Client: My target is a UPF0236 family transposase-like protein from Ligilactobacillus salitolerans, possibly just one domain of it.

Target: MNNIVAELVKILKSESSLLKKGQQINAFFVSLARQAISLALTQLDDELAQEKSQNQIHQKKQRTILTAFGEISYVRRYYRT

Starting nanobody: QVQLQESGGGLVQAGDSLRLSCTTSGSTLGIVLMGWFRQAPGEEREFGASIMMVAPPKYADSVKGRFTISRDNAKNTVYLQMNSLKAEDTAVYYCAASRAYTRRDPELYDYWGQGTQVTVSS

In silico complex, binder last:
Amino acid sequence: MNNIVAELVKILKSESSLLKKGQQINAFFVSLARQAISLALTQLDDELAQEKSQNQIHQKKQRTILTAFGEISYVRRYYRT
Amino acid sequence: QVQLQESGGGLVQAGDSLRLSCTTSGSTLGIVLMGWFRQAPGEEREFGASIMMVAPPKYADSVKGRFTISRDNAKNTVYLQMNSLKAEDTAVYYCAASRAYTRRDPELYDYWGQGTQVTVSS
């Protein structure tokens, strides 16, 4: 959280044009969204796993979904049965 | 295509400090998580630390309080500051990156560097 403003200040202090600063800010926020959604989906999988028997869990794999922010990958458990 | 390059390894004395660097080249927008792993001879690759922008860094218990992971986004570089080094810290240190939040599981990281040797003499 506190790192967001510090990163924006770094971009705004750079020697780049205003157009490039805007592009850098947009890319920064898209990256934040991708990371937050990947974390949230992985945490949701953790919460759903607590509702299942430990004997049902087979393995963890990455899964990729397409969103408005582009492709987002997260870790999902795959179960027996 | 993503490439990771570690640097900063070497031979040090117990109690010394050392800073490792990992520079990323190629397309980095899809990278969610960066981490450091280590492997001592005859052992499995062990989680050391990981960093992402939206959560606090994570550390293995064996390195908490002595190691600090940090990042410089302008340089596409992740650092591992290693303080109070012990003989047990001797290993090849690997930088790793993932497109997903893979936690501590090395099998789930997408990209790996070639490793840098850290040797701590007593």

Where do they meet?

Consultant: The nanobody's CDR1 and CDR2 loops lie along a target helix, around Q35. CDR3 spans that helix's later turns and the neighbouring strands, near target Q62 and V75. Numbering is sequential along each chain, not an antibody scheme. All structures and binding verdicts here are computed, with nothing measured.

Client: The first candidate is S98N, R99S and D110E, in CDR3. S98 and D110 hydrogen-bond to target Q62, while R99 only brushes the target. Do these mutations help, hurt or do nothing?

Consultant: They are predicted to hurt. No reliable binding arrangement emerges. Disturbing the bonds to Q62 may be responsible, but the mutations can't be separated. The starting design remains the baseline.

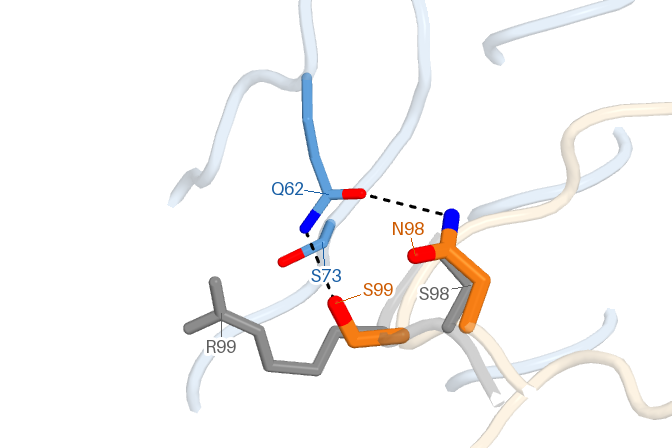
R99S and S98N near target Q62 and S73, with old side chains gray, new ones orange and target residues blue. In every panel, a dashed line is a polar contact in that particular model; some don't hold up in repeat predictions, and the text doesn't count them.

Client: Evaluate M53D with R99K. In CDR2, M53 rests against target F28, S31, L32 and Q35, and its backbone bonds to Q35.

Consultant: This probably outperforms the baseline, and replaces it. D53 keeps the backbone bond, adds a side-chain hydrogen bond to Q35, and bonds backbone to backbone with target M1. Elsewhere, binder L29 gains a backbone bond to target R34, while framework N73 loses its bond to target E7. K99 stays peripheral, so aspartate pairing with the glutamine amide is the likelier cause, though it isn't isolated.

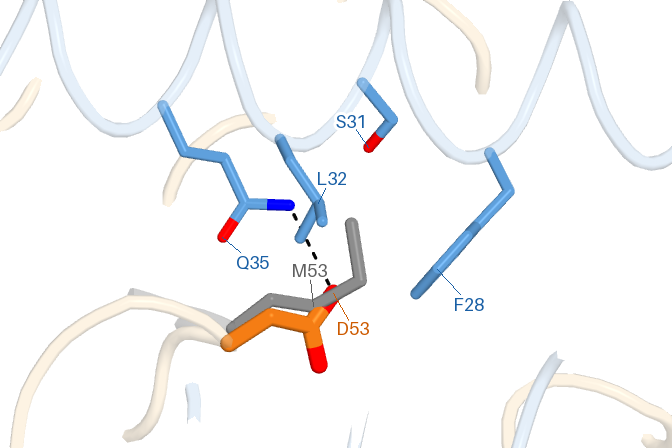
M53D beside target F28, S31, L32 and Q35.

Client: D110N alters an aspartate bonded to target Q62. What's the effect?

Consultant: Neutral, by prediction. N110 still bonds to Q62, although binder L29 loses its bond to R34. An amide can accept a hydrogen bond too, so the charge seems dispensable. The baseline keeps D110.

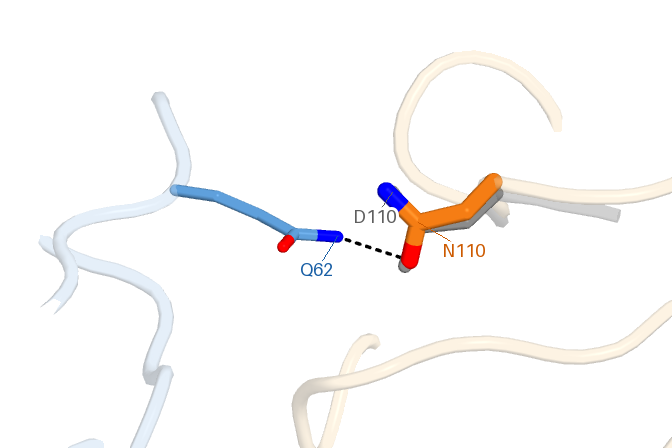
D110N with target Q62.

Client: M52, in CDR2, leans on target Q35 and L39. Does M52L weaken binding?

Consultant: No, it is predicted to strengthen it, and joins the baseline. L52 touches only Q35, so contacts don't explain the gain. Perhaps the less flexible leucine steadies the loop.

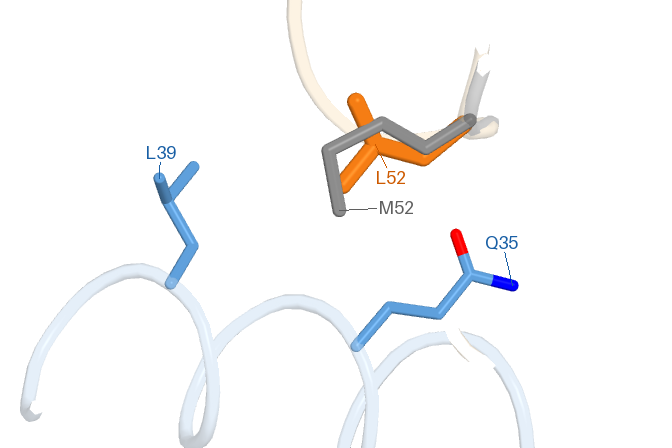
M52L near target Q35 and L39.

Client: Rate K99L. The lysine just grazes target S38, Q62 and S73.

Consultant: Neutral in the predictions. L99 skims Q62 and S73, and the charge apparently contributes little. K99 stays.

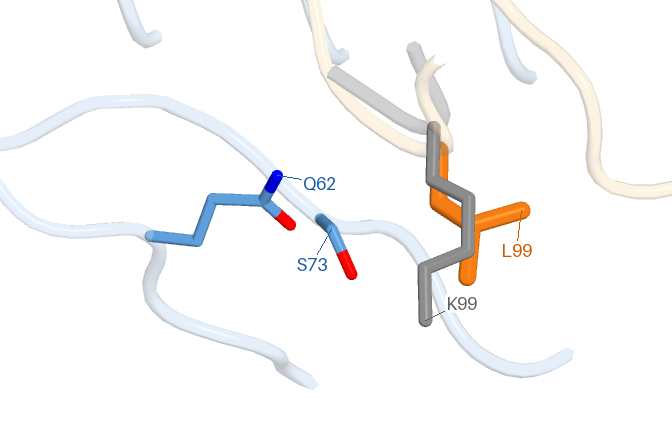
K99L near target Q62 and S73.

Client: How do L29F, K99S and R103K compare with the baseline? L29, in CDR1, lies against target R34, K99 is marginal, and R103, in CDR3, forms a salt bridge with target D46.

Consultant: They probably underperform it, and are dropped. Yet F29 touches R34 and also target V30, S99 bonds to Q62, and K103 keeps the bridge. The contacts don't account for the decline; having more of them is no guarantee.

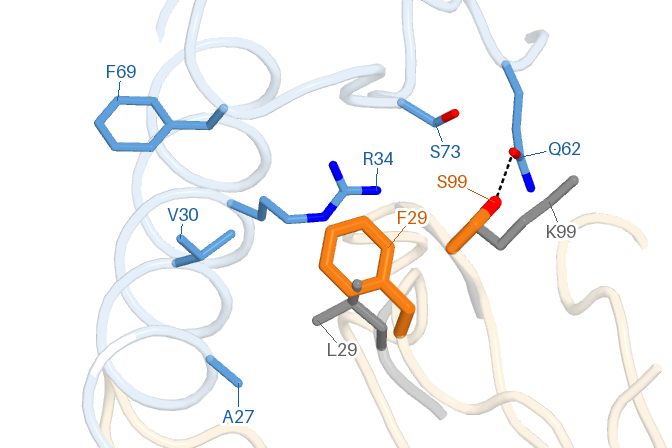
L29F and K99S among target A27, V30, R34, Q62, F69 and S73.

Client: What's the effect of V32T with L52V? V32, in CDR1, nestles against target Q35 and S38, and L52 meets Q35.

Consultant: Negative, as modelled, so neither is kept. Both new residues touch Q35, but T32 loses S38, and binder D53 leaves target L32. A more polar side chain at 32 and a shorter one at 52 may loosen the fit along the helix.

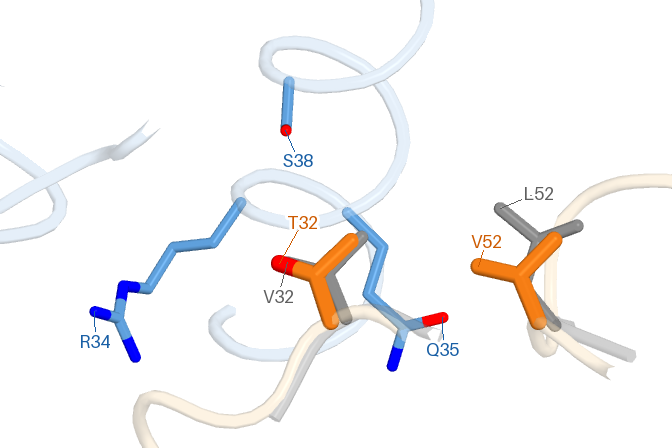
V32T and L52V beside target R34, Q35 and S38.

Client: Does V32I alone, at that same contact with Q35 and S38, weaken binding?

Consultant: Yes, it is expected to. I32 loses S38, and binder L52 comes away from Q35. Isoleucine is only one carbon larger, which suggests a close fit for valine. V32 stays.

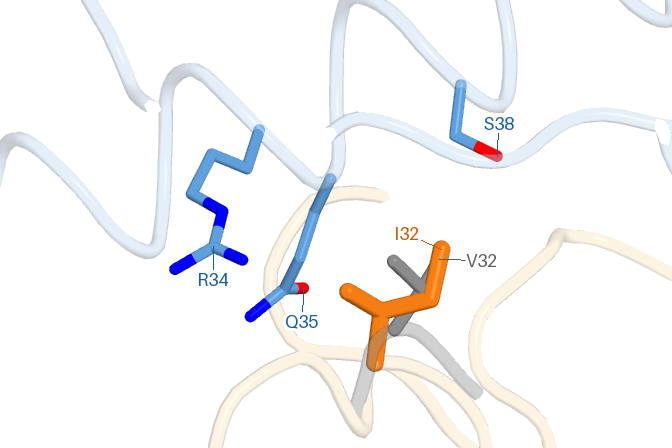
V32I beside target R34, Q35 and S38.

Client: Rate D105N with L108K, both in CDR3. D105 has no lasting target contact. L108 lies against target K60 and V75, its backbone bonded to Q62.

Consultant: They are predicted to hurt badly, and are discarded. N105 remains uninvolved, and K108 trades leucine's contacts for a bond to the K60 backbone. Binder S98 and D110 lose Q62, and T102 loses V75, despite D53 gaining bonds to target N2. I suspect that swapping a hydrophobic anchor for a positive charge beside K60 unseats CDR3, though D105N could contribute.

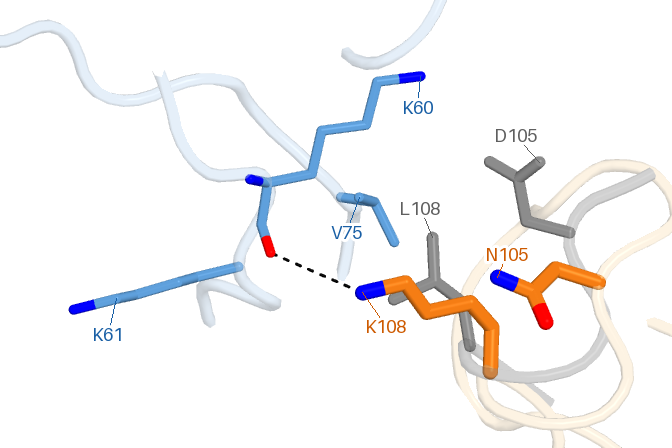
L108K and D105N, with target K60, K61 and V75.

Client: Evaluate L29P, V54L and Y101Q. L29 touches target R34, and V54, in CDR2, fits against M1, L32, Q35 and A36. Y101, in CDR3, covers L39 and T42, with backbone bonds to S38 and T42.

Consultant: This probably falls far below the baseline, which stands. P29 hardly reaches R34, L54 swaps M1 for L39, and Q101 still meets L39 and T42 but without the backbone bonds. Binder V32, L52 and D53 also lose helix contacts. Extra bulk at 54 or the missing aromatic ring could each spoil the fit.

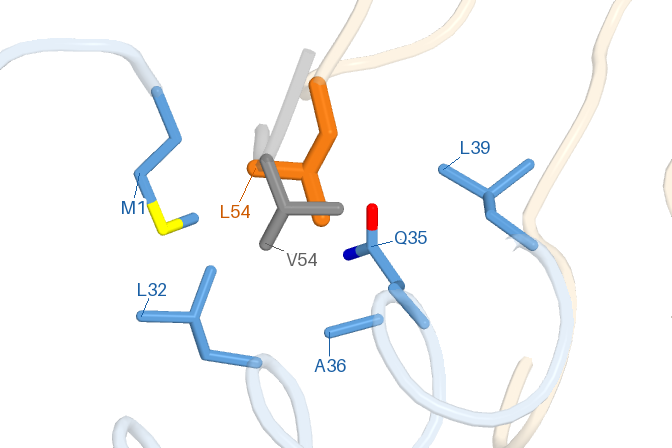
V54L among target M1, L32, Q35, A36 and L39.

Client: What about L29I with K99R? L29 rests on target R34, and K99 sits at the fringe.

Consultant: Neutral, computationally, so the baseline is unchanged. I29 only brushes R34, and R99 is as marginal as lysine. Leucine's contact seems to matter little, and arginine's uneventful return points to M53D for the earlier gain.

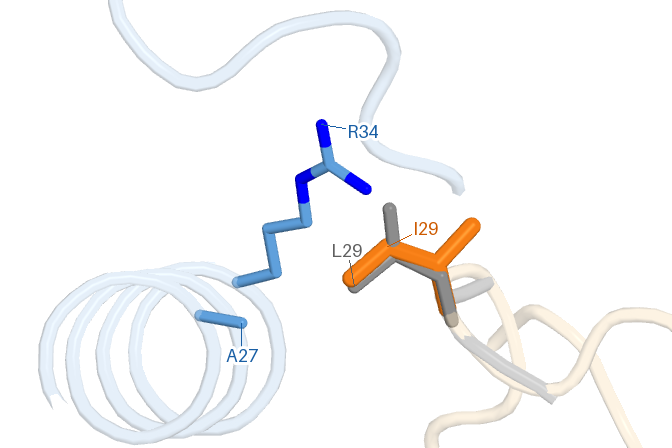
L29I near target A27 and R34.

Client: Do L29Y, V54P and D110E weaken binding? The current residues meet target R34, the L32 to A36 patch plus M1, and Q62, respectively.

Consultant: Yes, severely, in the predictions. No dependable complex forms, and none is retained. Proline might distort CDR2, and D110E also featured in the earlier candidate with no reliable arrangement, but neither is tested alone.

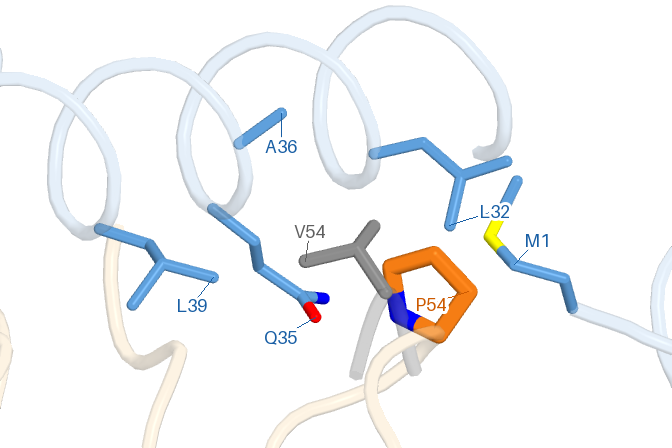
V54P laid onto the earlier design's pose, with target M1, L32, Q35, A36 and L39.

Client: Rate D53L. The aspartate touches target L32 and Q35, bonding to Q35 through both backbone and side chain.

Consultant: It is predicted to hurt a great deal. L53 contacts F28, S31 and L32 and keeps the backbone bond, much as methionine did, but its side chain cannot hydrogen-bond. That polar link to Q35 appears to be worth more than extra hydrophobic contact. D53 stays.

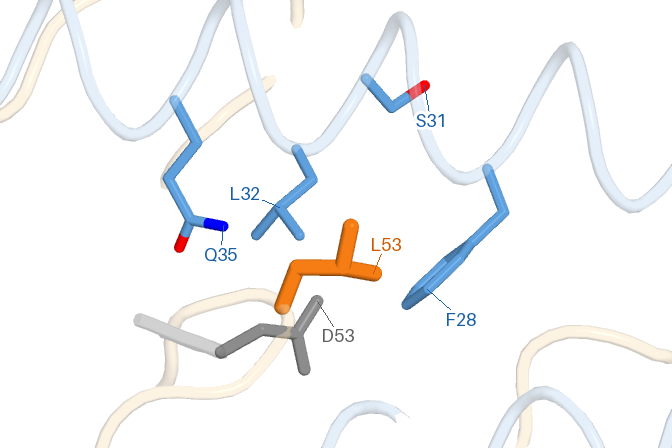
D53L beside target F28, S31, L32 and Q35.

Client: How do L29G, G30K and T102P compare with the baseline? L29 lies against target R34, neighbouring G30 scarcely reaches it, and T102, in CDR3, touches V75.

Consultant: They probably outperform it, and all enter the baseline. G29 bonds to R34 through its backbone, while K30 lies along R34 and forms a salt bridge with target E71. Binder V32 also gains R34, though P102 only skims V75. A flexible glycine may help the lysine reach its acidic partner, but the credit can't be divided.

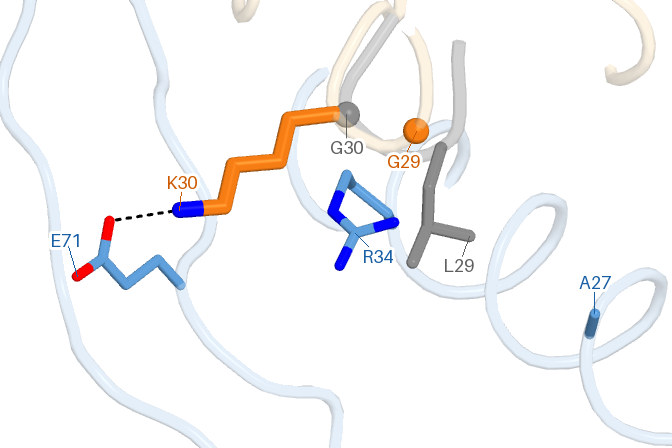
L29G and G30K with target A27, R34 and E71.

Client: What's the effect of G29S, V32I and V54I? G29 has that bond to target R34, V32 meets R34, Q35 and S38, and V54 meets L32, Q35 and A36.

Consultant: Negative, as computed, so they are dropped. S29 loses the bond, I32 retains only Q35, and I54 keeps valine's partners. Binder K30, L52 and D53 also shed helix contacts. V32I was unfavorable alone and could explain this, leaving the others uncertain.

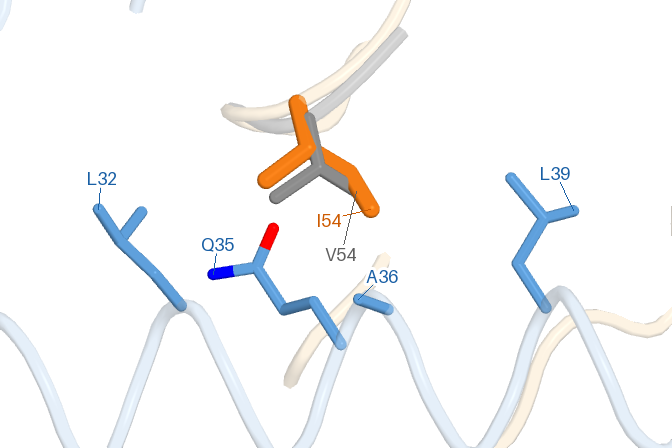
V54I among target L32, Q35, A36 and L39.

Client: Do P56F, Y101V and D110Q weaken binding? P56, in CDR2, has no stable contact, Y101 covers target L39 and T42, and D110 bonds to Q62.

Consultant: Yes, they are expected to weaken it greatly, and the baseline holds. No trustworthy arrangement is found. Losing the tyrosine ring and lengthening residue 110 both echo earlier setbacks, always alongside other mutations.

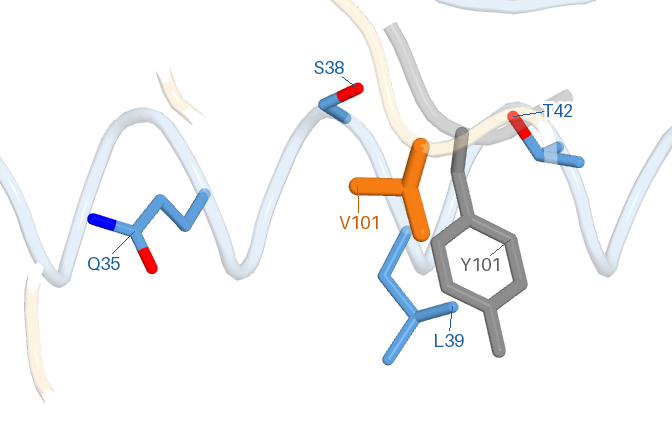
Y101V near target Q35, S38, L39 and T42.

Client: Rate A100I. This CDR3 alanine tucks against target Q62, S73 and Y74.

Consultant: It is predicted to hurt heavily. I100 loses Q62. Binder R103 gains contacts with target T42 and D45, but G29 and K30 lose their hold on R34 and E71. The bulkier side chain probably shifts the whole nanobody, so A100 stays.

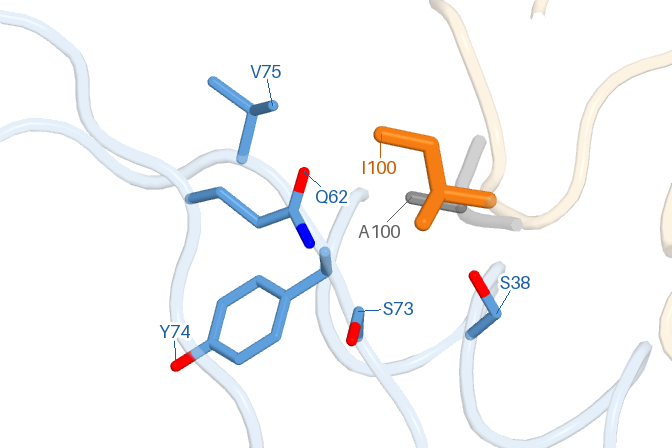
A100I among target S38, Q62, S73, Y74 and V75.

Client: Evaluate K99Y, at the lysine that grazes target S38, Q62 and S73.

Consultant: It probably matches the baseline, and isn't adopted. Y99 brushes the same residues, while binder L52 loses Q35. Even a ring apparently finds little to grip here.

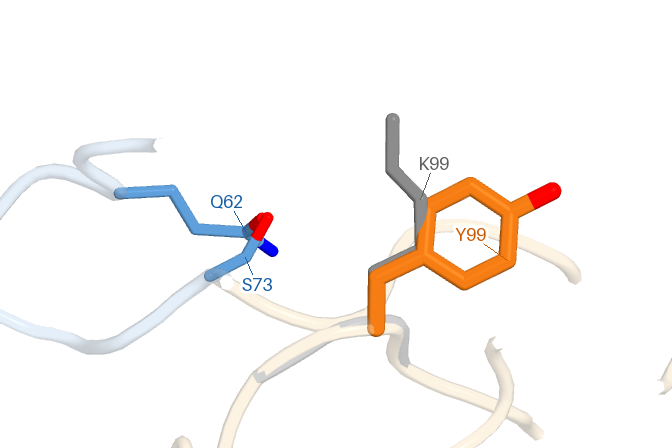
K99Y near target Q62 and S73.

Client: Which design is best overall?

Consultant: The one carrying L29G, G30K, M52L, M53D, R99K and T102P. It is predicted to bind far better than the start, with a confidently modelled interface.

Final nanobody: QVQLQESGGGLVQAGDSLRLSCTTSGSTGKIVLMGWFRQAPGEEREFGASILDVAPPKYADSVKGRFTISRDNAKNTVYLQMNSLKAEDTAVYYCAASKAYPRRDPELYDYWGQGTQVTVSS

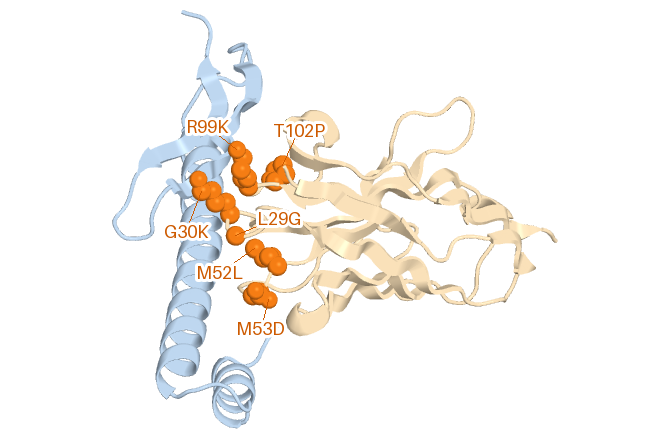
The whole final complex, target pale blue and binder pale orange, with side chains that differ from the start as orange spheres.

Client: So what does this target want from a binder?

Consultant: Along the helix, the predictions favor surrounding target Q35 with binder V32, L52, V54 and a hydrogen-bonding D53. They also favor G29 and K30 facing target R34 and E71, although these arrived together with P102.

In CDR3, they favor a small A100 against the strands, and hydrogen bonds from S98 and D110 to target Q62, with asparagine acceptable at 110. The best design also keeps Y101 over target L39 and T42, R103 paired with D46, and hydrophobic L108 against K60 and V75, though none was changed alone. Position 99 tolerates arginine, lysine, leucine or tyrosine.

The clearest things to avoid are isoleucine at 32 or 100 and leucine at 53. On evidence from combined mutations only, the predictions also discourage lysine at 108, a longer side chain at 110, and replacing V54 or Y101.